# Tuning a minibinder against a chalcone isomerase domain-containing protein

The target is a chalcone isomerase domain-containing protein from Pseudomonadota.

Target sequence: MTRQKTLRHLVACAGLLGALGGAPAHAELPDPVAQAVGQPRLAGQGQMRFLGLRIYDARLWVGPGFDAQTFGAFPLALELTYHRAFSAQAIAERSVQEIGRQRTLDAQQAARWTAALAQWLPDVQPGDRLTGLYLPAQGMRLWRGGQLLGQLSDADLAQHFFGIWLSPQTSEPRLRSALLAAVAESAP

Starting minibinder, 65 residues: QKEFKTEKEARKQMKKELADIMKSEPEDMPRRFLEFAEKYEGSKHFDEFLNQFFLVYYKRKEKAQ

This is the structural model for those sequences.
């Protein structure tokens, strides 16, 4: 008995719906984000899943000359569309746990970065679309839809925050590969 | 008041079940959490417990590496 799997994958109807009914892959970034990235293009897109449960969809927007190994040197935007409800505090705690894969944080720094992220992030509901703009050496800014929510001027935190998805140390290497699918990585 | 008592009792039961799952061997945790998710995914509190499991699971997975 394989009814559930057979019935769910027989036809390319999802492709047709994606082409006609879904938001286009070129869904517009807020104008300030597009201007800051400079000639933005979709580098890739993927889903964050946890044990098969959908958490969010992700899209990475980059400008000309972007290099994944040195992503911290380039403006970029990451768009997340959530499928689950999370508090700002929960997202911040998970984010700092992920940042810890990139570098060791002592307890004091982990607490400071968690507090900073919890103030910068909103609570999210299913369907919320958040756009994070990374600005090299300056920090990051956050939109919900077209509305600017705030900014965070800690450049070190901002680079590590976007490193959650873009660092080789990411806990989700398949998502990283999907986000970078249209970008050639630097040769050694 | 009934709604508040029922939700408090439901949340307490979910917390107890999740705590037991978190005592499992790492190899069993994904399967047992999926059974939990199948039971509770529509619950008002499910995303709270998903996040808690998320934090613990990745921390243990990192230590096992």
């Amino acid at each position: 008995m394989t009814r559930q799997k057979t019935l769910r994958h027989l036809v390319a109807c999802a492709g047709l719906l994606g082409a006609l009914g879904g938001a286009p892959a070129h869904a517009e970034l807020p104008d300030p984000v597009a201007q800051a990235v400079g000639q933005p293009r979709l580098a890739g897109q993927g889903q964050m899943r946890f044990l098969g449960l959908r958490i969010y969809d992700a899209r990475l927007w980059v400008g000309p000359g972007f290099d994944a190994q040195t992503f911290g040197a380039f403006p970029l935007a990451l768009e997340l569309t959530y499928h689950r409800a999370f508090s700002a505090q929960a997202i911040a705690e998970r984010s700092v746990q992920e940042i810890g894969r990139q570098r060791t944080l002592d307890a004091q720094q982990a607490a400071r970065w968690t507090a900073a992220l919890a103030q910068w992030l909103p609570d999210v509901q299913p369907g919320d679309r958040l756009t994070g703009l990374y600005l090299p050496a300056q920090g990051m800014r956050l939109w919900r839809g077209g509305q600017l929510l705030g900014q965070l001027s800690d450049a070190d935190l901002a680079q590590h925050f976007f490193g959650i998805w873009l660092s080789p140390q990411t806990s989700e290497p398949r998502l990283r590969s999907a986000l970078l699918a249209a970008v050639a990585e630097s040769a050694p | 008041q009934k709604e508040f008592k029922t939700e408090k009792e439901a949340r307490k039961q979910m917390k107890k079940e999740l705590a037991d799952i978190m005592k499992s061997e790492p190899e069993d945790m994904p399967r047992r959490f999926l059974e939990f998710a199948e039971k509770y995914e529509g619950s008002k509190h499910f995303d709270e417990f998903l996040n808690q499991f998320f934090l613990v699971y990745y921390k243990r997975k990192e230590k096992a590496q």

All structures and binding effects here are computed predictions, plausible but not measured.

## The rim and the contacts around target R84

Round 1 makes two substitutions in the binder, E41A and E62Y, and the complex is predicted to form about as readily as with the reference, meaning the best design so far (here, the starting one). Binder E41 sits in a loop and forms a salt bridge with target R84, whereas alanine makes no lasting contact. On the binder's third helix, E62 only grazes target R101, and tyrosine packs against it. Either both changes matter little or they offset each other. Neither is kept.

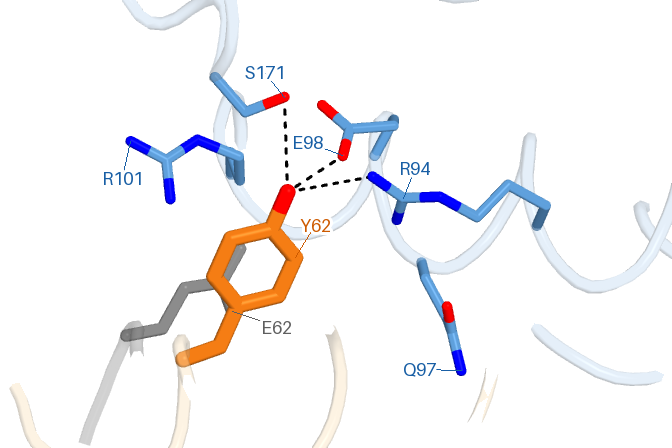
E62Y, with the old side chain in gray, the new one in orange, and target residues including E98 and R101 in blue. The close-ups each come from a single predicted structure, whose polar contacts are dashed; the text goes by what most predictions agree on, which may be fewer bonds.

In round 2, the variant with F46Y and Y57W performs worse than the reference in the prediction. Both positions lie on the third helix, where binder F46 rests against target L53 and binder Y57 against target F50. The variant cannot be placed reliably on the target, so its contacts are unknown. A hydroxyl beside a leucine or a bulkier ring beside a phenylalanine could each disturb the fit, but the pair does not separate these possibilities.

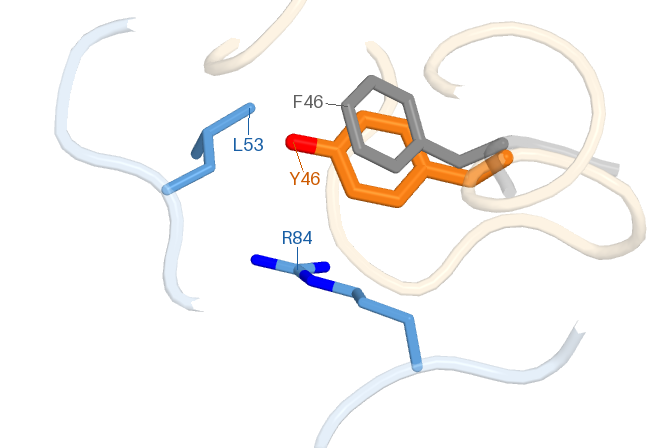
F46Y beside target L53 and R84, with the variant laid onto the earlier design's pose.

Carrying Y58H in round 3, the binder is expected to attach about as firmly as the reference. Binder Y58, on the third helix, lies against target F50 and R94, while the smaller histidine keeps only F50. The packing on R94 seems dispensable in this setting, but with no gain, tyrosine stays.

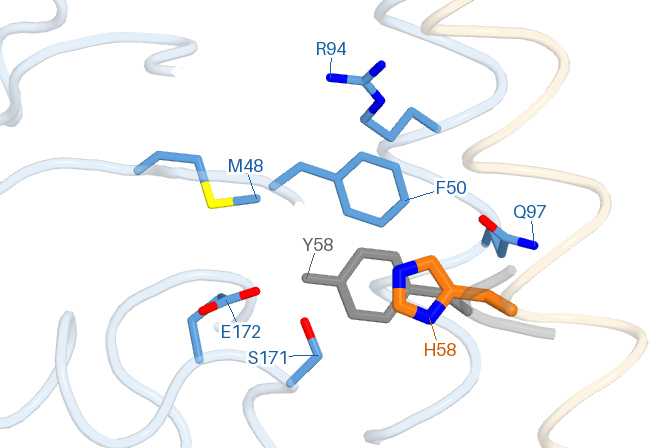
Y58H among target residues including M48, F50, R94 and Q97.

Predicted binding after D47Y, in round 4, is far worse than that of the reference. Binder D47, early in the third helix, nestles against target R84 and A85, forming a salt bridge with the arginine and a hydrogen bond to the alanine's backbone. With tyrosine, no dependable bound arrangement emerges. A large neutral ring probably cannot stand in for a short carboxylate that matches both a charge and a backbone group.

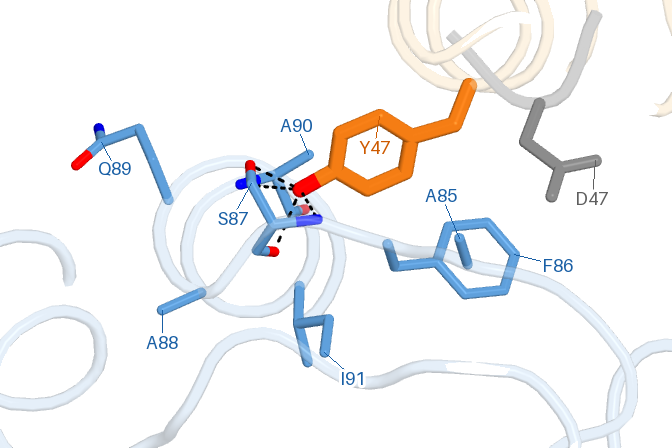
D47Y with the target stretch from A85 to I91.

If the binder undergoes E62D, as in round 5, the modelled complex forms about as readily as before. Binder E62 hardly reaches target R101, but aspartate, although shorter, forms a salt bridge with it. Ion pairs at the edge of an interface compete with water and often add little, which may be the case here. The reference is unchanged.

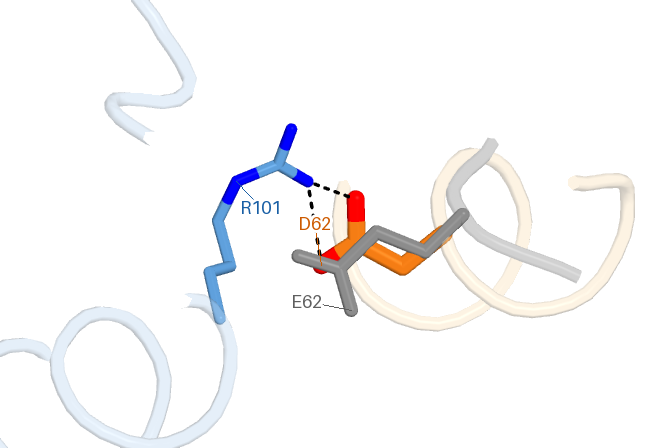
E62D next to target R101.

Round 6 combines F46L and E62I, and this variant is predicted to perform worse than the reference. Leucine replaces the binder ring that touches target L53, and isoleucine removes the negative charge near target R101. The resulting placement is too uncertain to read contacts from. Because position 62 has accepted other side chains, suspicion falls on F46L, although neither substitution is tested alone.

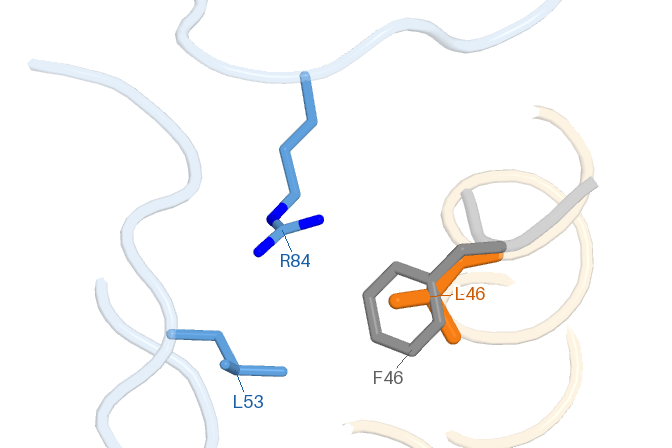
F46L with target L53 and R84.

## The second helix and target L51

With P30T and E41R in round 7, the binder is expected to hold the target with about equal firmness. On the binder's second helix, threonine touches target L51 just as proline does. Arginine at binder position 41 gives up the salt bridge to target R84 and finds no stable partner, while binder L50 picks up target L53. Even reversing the charge at 41 carries no evident cost in this pair, which is not retained.

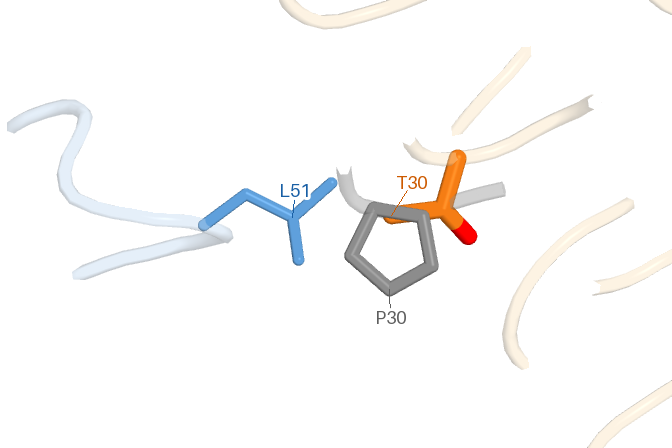
P30T beside target L51.

In round 8, computed binding after F33I is worse than that of the reference. Binder F33, on the second helix, only brushes target L51 and L53, and isoleucine packs against both. Binder L34 and L50 also gain contact with that part of the target.

The apparent cost lies on the third helix: binder F46 leaves target L53, binder D47 stops packing against target R84, and binder L50 leaves target F50. The phenylalanine may help hold the helices in position, so that a snugger local fit comes at the expense of the wider interface.

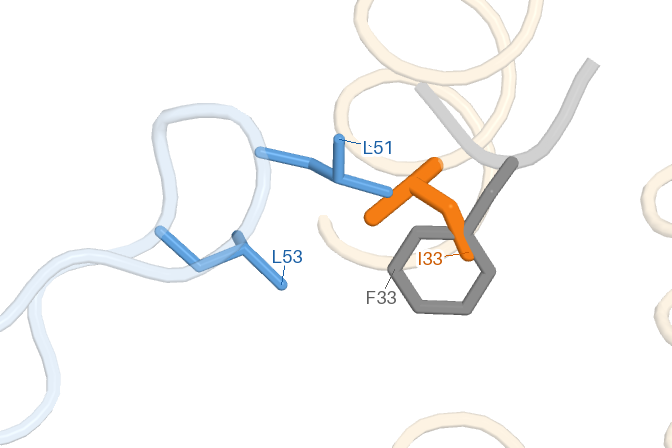
F33I with target L51 and L53.

## The third helix and the target from F86 to Q97

Round 9 introduces L55Y, and the complex is predicted to form about as readily as with the reference. Binder L55 lies against E93 and R94 on a target helix. Tyrosine keeps E93 and trades R94 for packing on target Q97, and a backbone hydrogen bond with Q97 persists. It looks like an even exchange, and leucine stays.

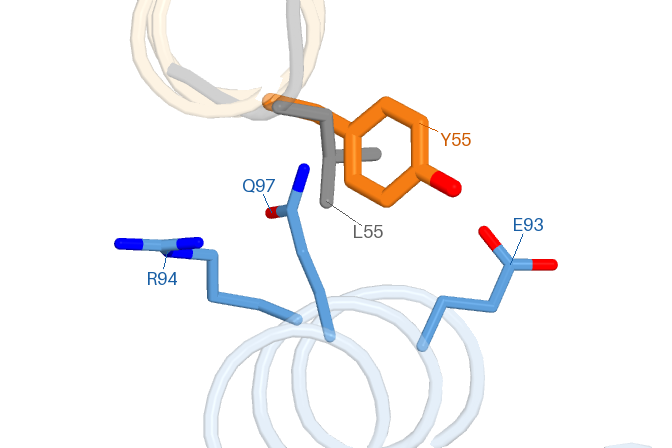
L55Y with target E93, R94 and Q97.

The N51E variant of round 10 performs better than the reference in the prediction. Binder N51 simply rests on target F86. Glutamate keeps that contact, reaches target A90, and forms hydrogen bonds with target S87 at both its backbone and its side chain. Binder L55 also comes to touch target A90.

Glutamate is longer than asparagine, and its carboxylate is a strong hydrogen bond acceptor. That likely suits the loop leading into the target helix, where S87 can offer a backbone NH and a hydroxyl. N51E is carried forward in the new reference.

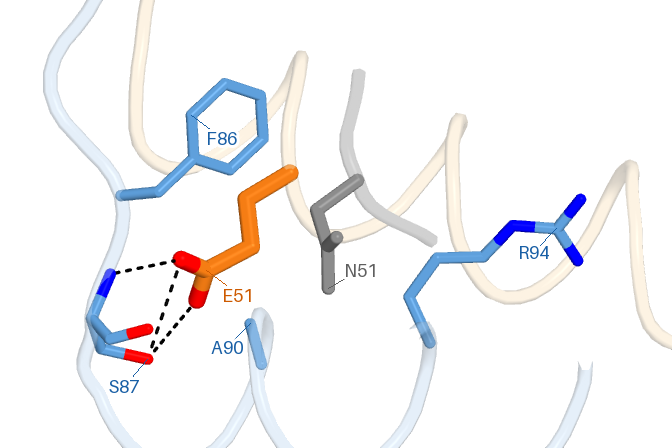
N51E with target F86, S87, A90 and R94.

Round 11 returns to Y58H, now alongside E51, and the binder is expected to attach more firmly. This time histidine keeps both of the tyrosine's partners, target F50 and R94, and binder F33 settles against target L51.

The same substitution makes no clear difference in round 3, and only N51E separates the two cases. Perhaps the glutamate seats the helix so that the smaller ring can reach both partners. A neutral substitution can be worth revisiting once its surroundings change. The reference now carries N51E and Y58H.

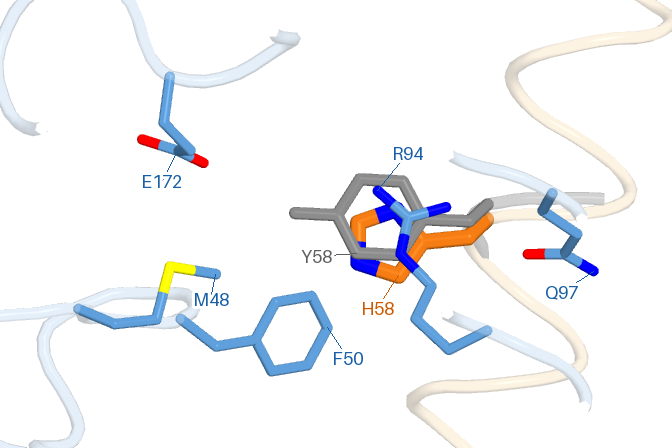
Y58H with target residues including F50, R94, Q97 and E172.

## The acidic side chains facing target R84 to S87

Modelled binding after E41F, in round 12, is far worse than that of the reference. Binder E41 lies against target R84 and pairs with its charge. Phenylalanine instead contacts target F86, A90, I91 and R94, and the binder sits differently on the target. Since earlier rounds lose the salt bridge without evident harm, the likelier problem is that a new hydrophobic ring encourages a different, poorer arrangement.

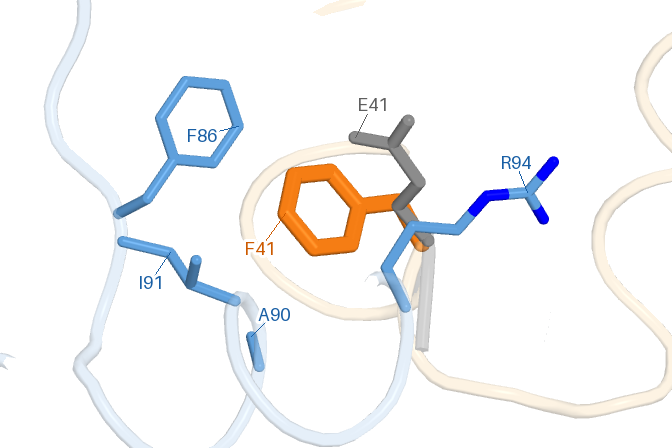
E41F with target F86, A90, I91 and R94, with the old binder laid onto the new pose.

If the binder takes on D47W, in round 13, its complex is predicted to form far less readily. Tryptophan cannot supply the aspartate's salt bridge to target R84 and is poorly shaped to copy its hydrogen bond to the backbone of target A85. As with tyrosine, the binder finds no convincing placement. Both replacements are bulky and neutral, so lost charge and crowding remain equally possible causes.

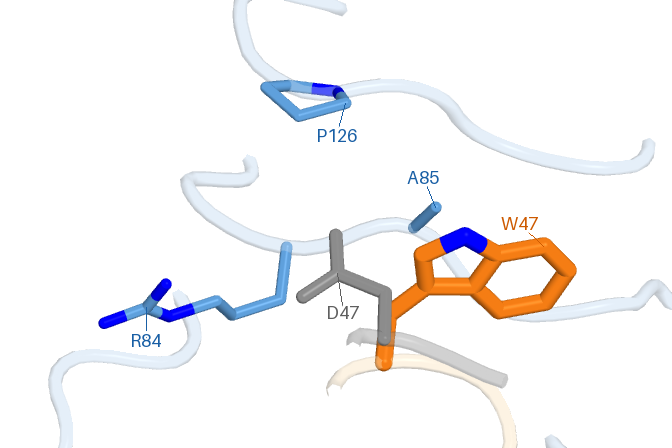
D47W with target R84, A85 and P126.

In round 14, the E41S variant is computed to perform on par with the reference. Serine loses the packing and salt bridge with target R84, while binder F46 gains contact with that arginine. This single substitution is the cleanest sign that the charge at binder position 41 is optional. Serine offers no advantage, however, so E41 remains.

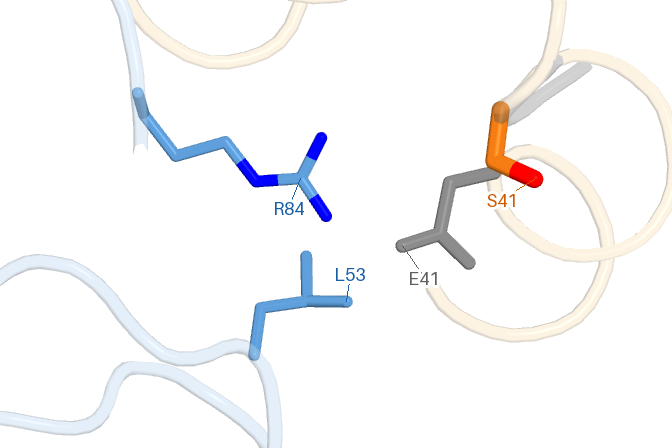
E41S with target L53 and R84.

Carrying E51L in round 15, the binder is expected to attach far less firmly. Leucine still touches target F86 and A90 and adds R94, but its side chain cannot form the hydrogen bonds to target S87. Binder L50 and F54 also slip off target F86. Gains elsewhere, including a salt bridge from binder E62 to target R101, do not compensate. The value of the glutamate therefore seems to lie in its polar tip, and it stays.

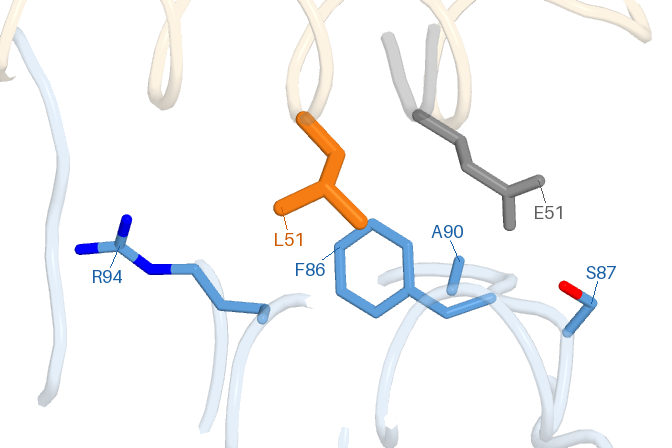
E51L with target F86, S87, A90 and R94.

## The hydrophobic patch around target F50

In round 16, predicted binding after Y57E is far worse than that of the reference. Glutamate still touches target F50, as the binder's tyrosine does, but neighboring binder H58 loses its hold on that ring. A carboxylate is a poor substitute for a broad aromatic face, and shedding water beside a phenylalanine is probably costly. New contacts from binder F54 and L55 to target R94 do not rescue the variant.

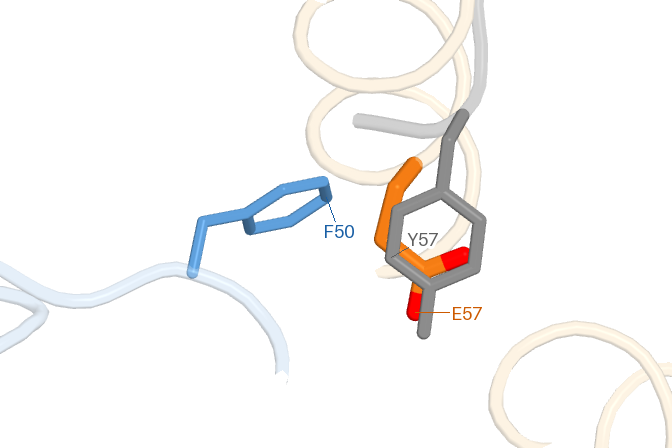
Y57E beside target F50.

When the binder undergoes L34Q and F54I together in round 17, the modelled complex forms more readily. On the second helix, glutamine maintains the leucine's contact with target L51. On the third, isoleucine keeps target F50 and F86 but gives up the phenylalanine's contact with target R94. Binder L55 now packs against target E93 and R94, while binder F53 parts from target L51.

A more compact hydrophobic residue at 54 may let the helix settle, or glutamine may suit a partly exposed position 34. Neither can be credited alone, and both join the reference.

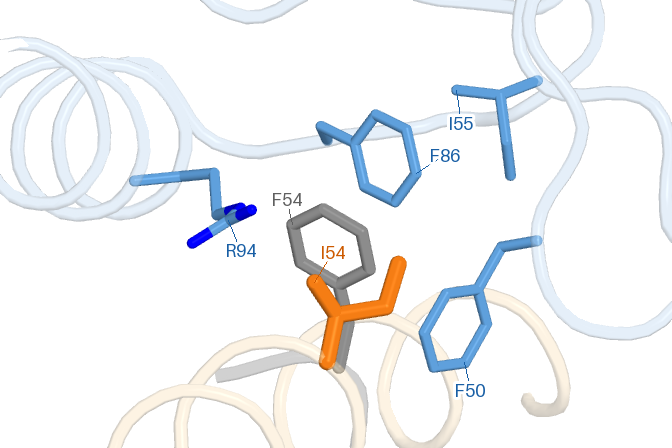
F54I with target F50, I55, F86 and R94.

Round 18 tests Y57L, and the variant is predicted to perform worse than the reference. Leucine retains contact with target F50, yet binder H58 again loses it, as happens with glutamate at 57. Being hydrophobic is apparently not enough here. The tyrosine's flat ring may both cover target F50 and help position the neighboring histidine, and Y57 is kept.

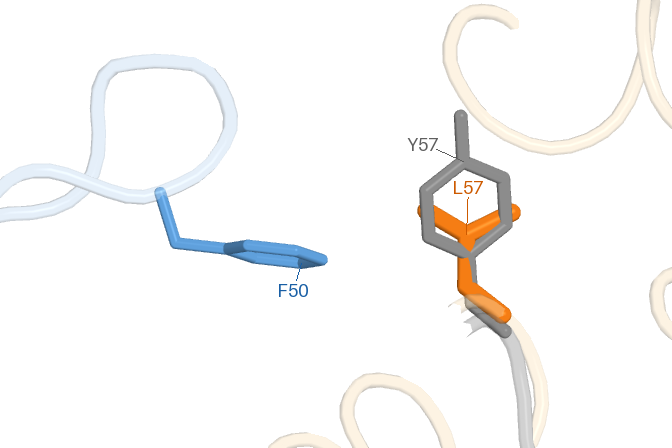
Y57L beside target F50.

## The interface as a whole

The best design carries L34Q, N51E, F54I and Y58H. It is predicted to bind far better than the starting design, and its interface is modelled with confidence.

Final sequence: QKEFKTEKEARKQMKKELADIMKSEPEDMPRRFQEFAEKYEGSKHFDEFLEQFILVYHKRKEKAQ

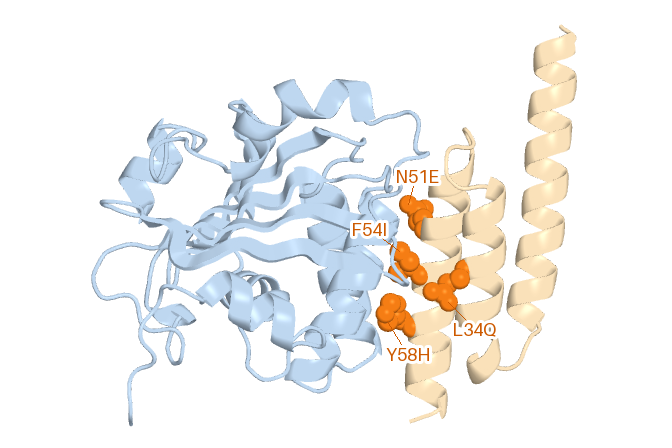
The final complex, with the target in pale blue, the binder in pale orange, and side chains that differ from the start as orange spheres.

The predictions favor a binder whose third helix brings two acidic anchors to the target loop from R84 to S87. Aspartate at binder position 47 pairs with target R84 and the backbone of A85, and glutamate at binder position 51 forms hydrogen bonds with target S87. Large aromatics at 47 and leucine at 51 are strongly disfavored.

Around target F50, they favor nonpolar and aromatic packing from binder L50, F53, I54, Y57 and H58. Position 57 does best as tyrosine, with leucine worse and glutamate far worse. Histidine at 58 helps once E51 is present, and forms a hydrogen bond with target R94 in the final model. Isoleucine at 54 is supported only in combination with Q34. Near target L51 and L53, binder F33 is worth keeping, as is binder F46 on less direct evidence.

Binder positions 30, 41, 55 and 62 look more forgiving, and salt bridges from 41 or 62 add little predicted binding. That freedom has limits: phenylalanine at 41 is best avoided, because it shifts the modelled binder into a different and much less favorable position on the target.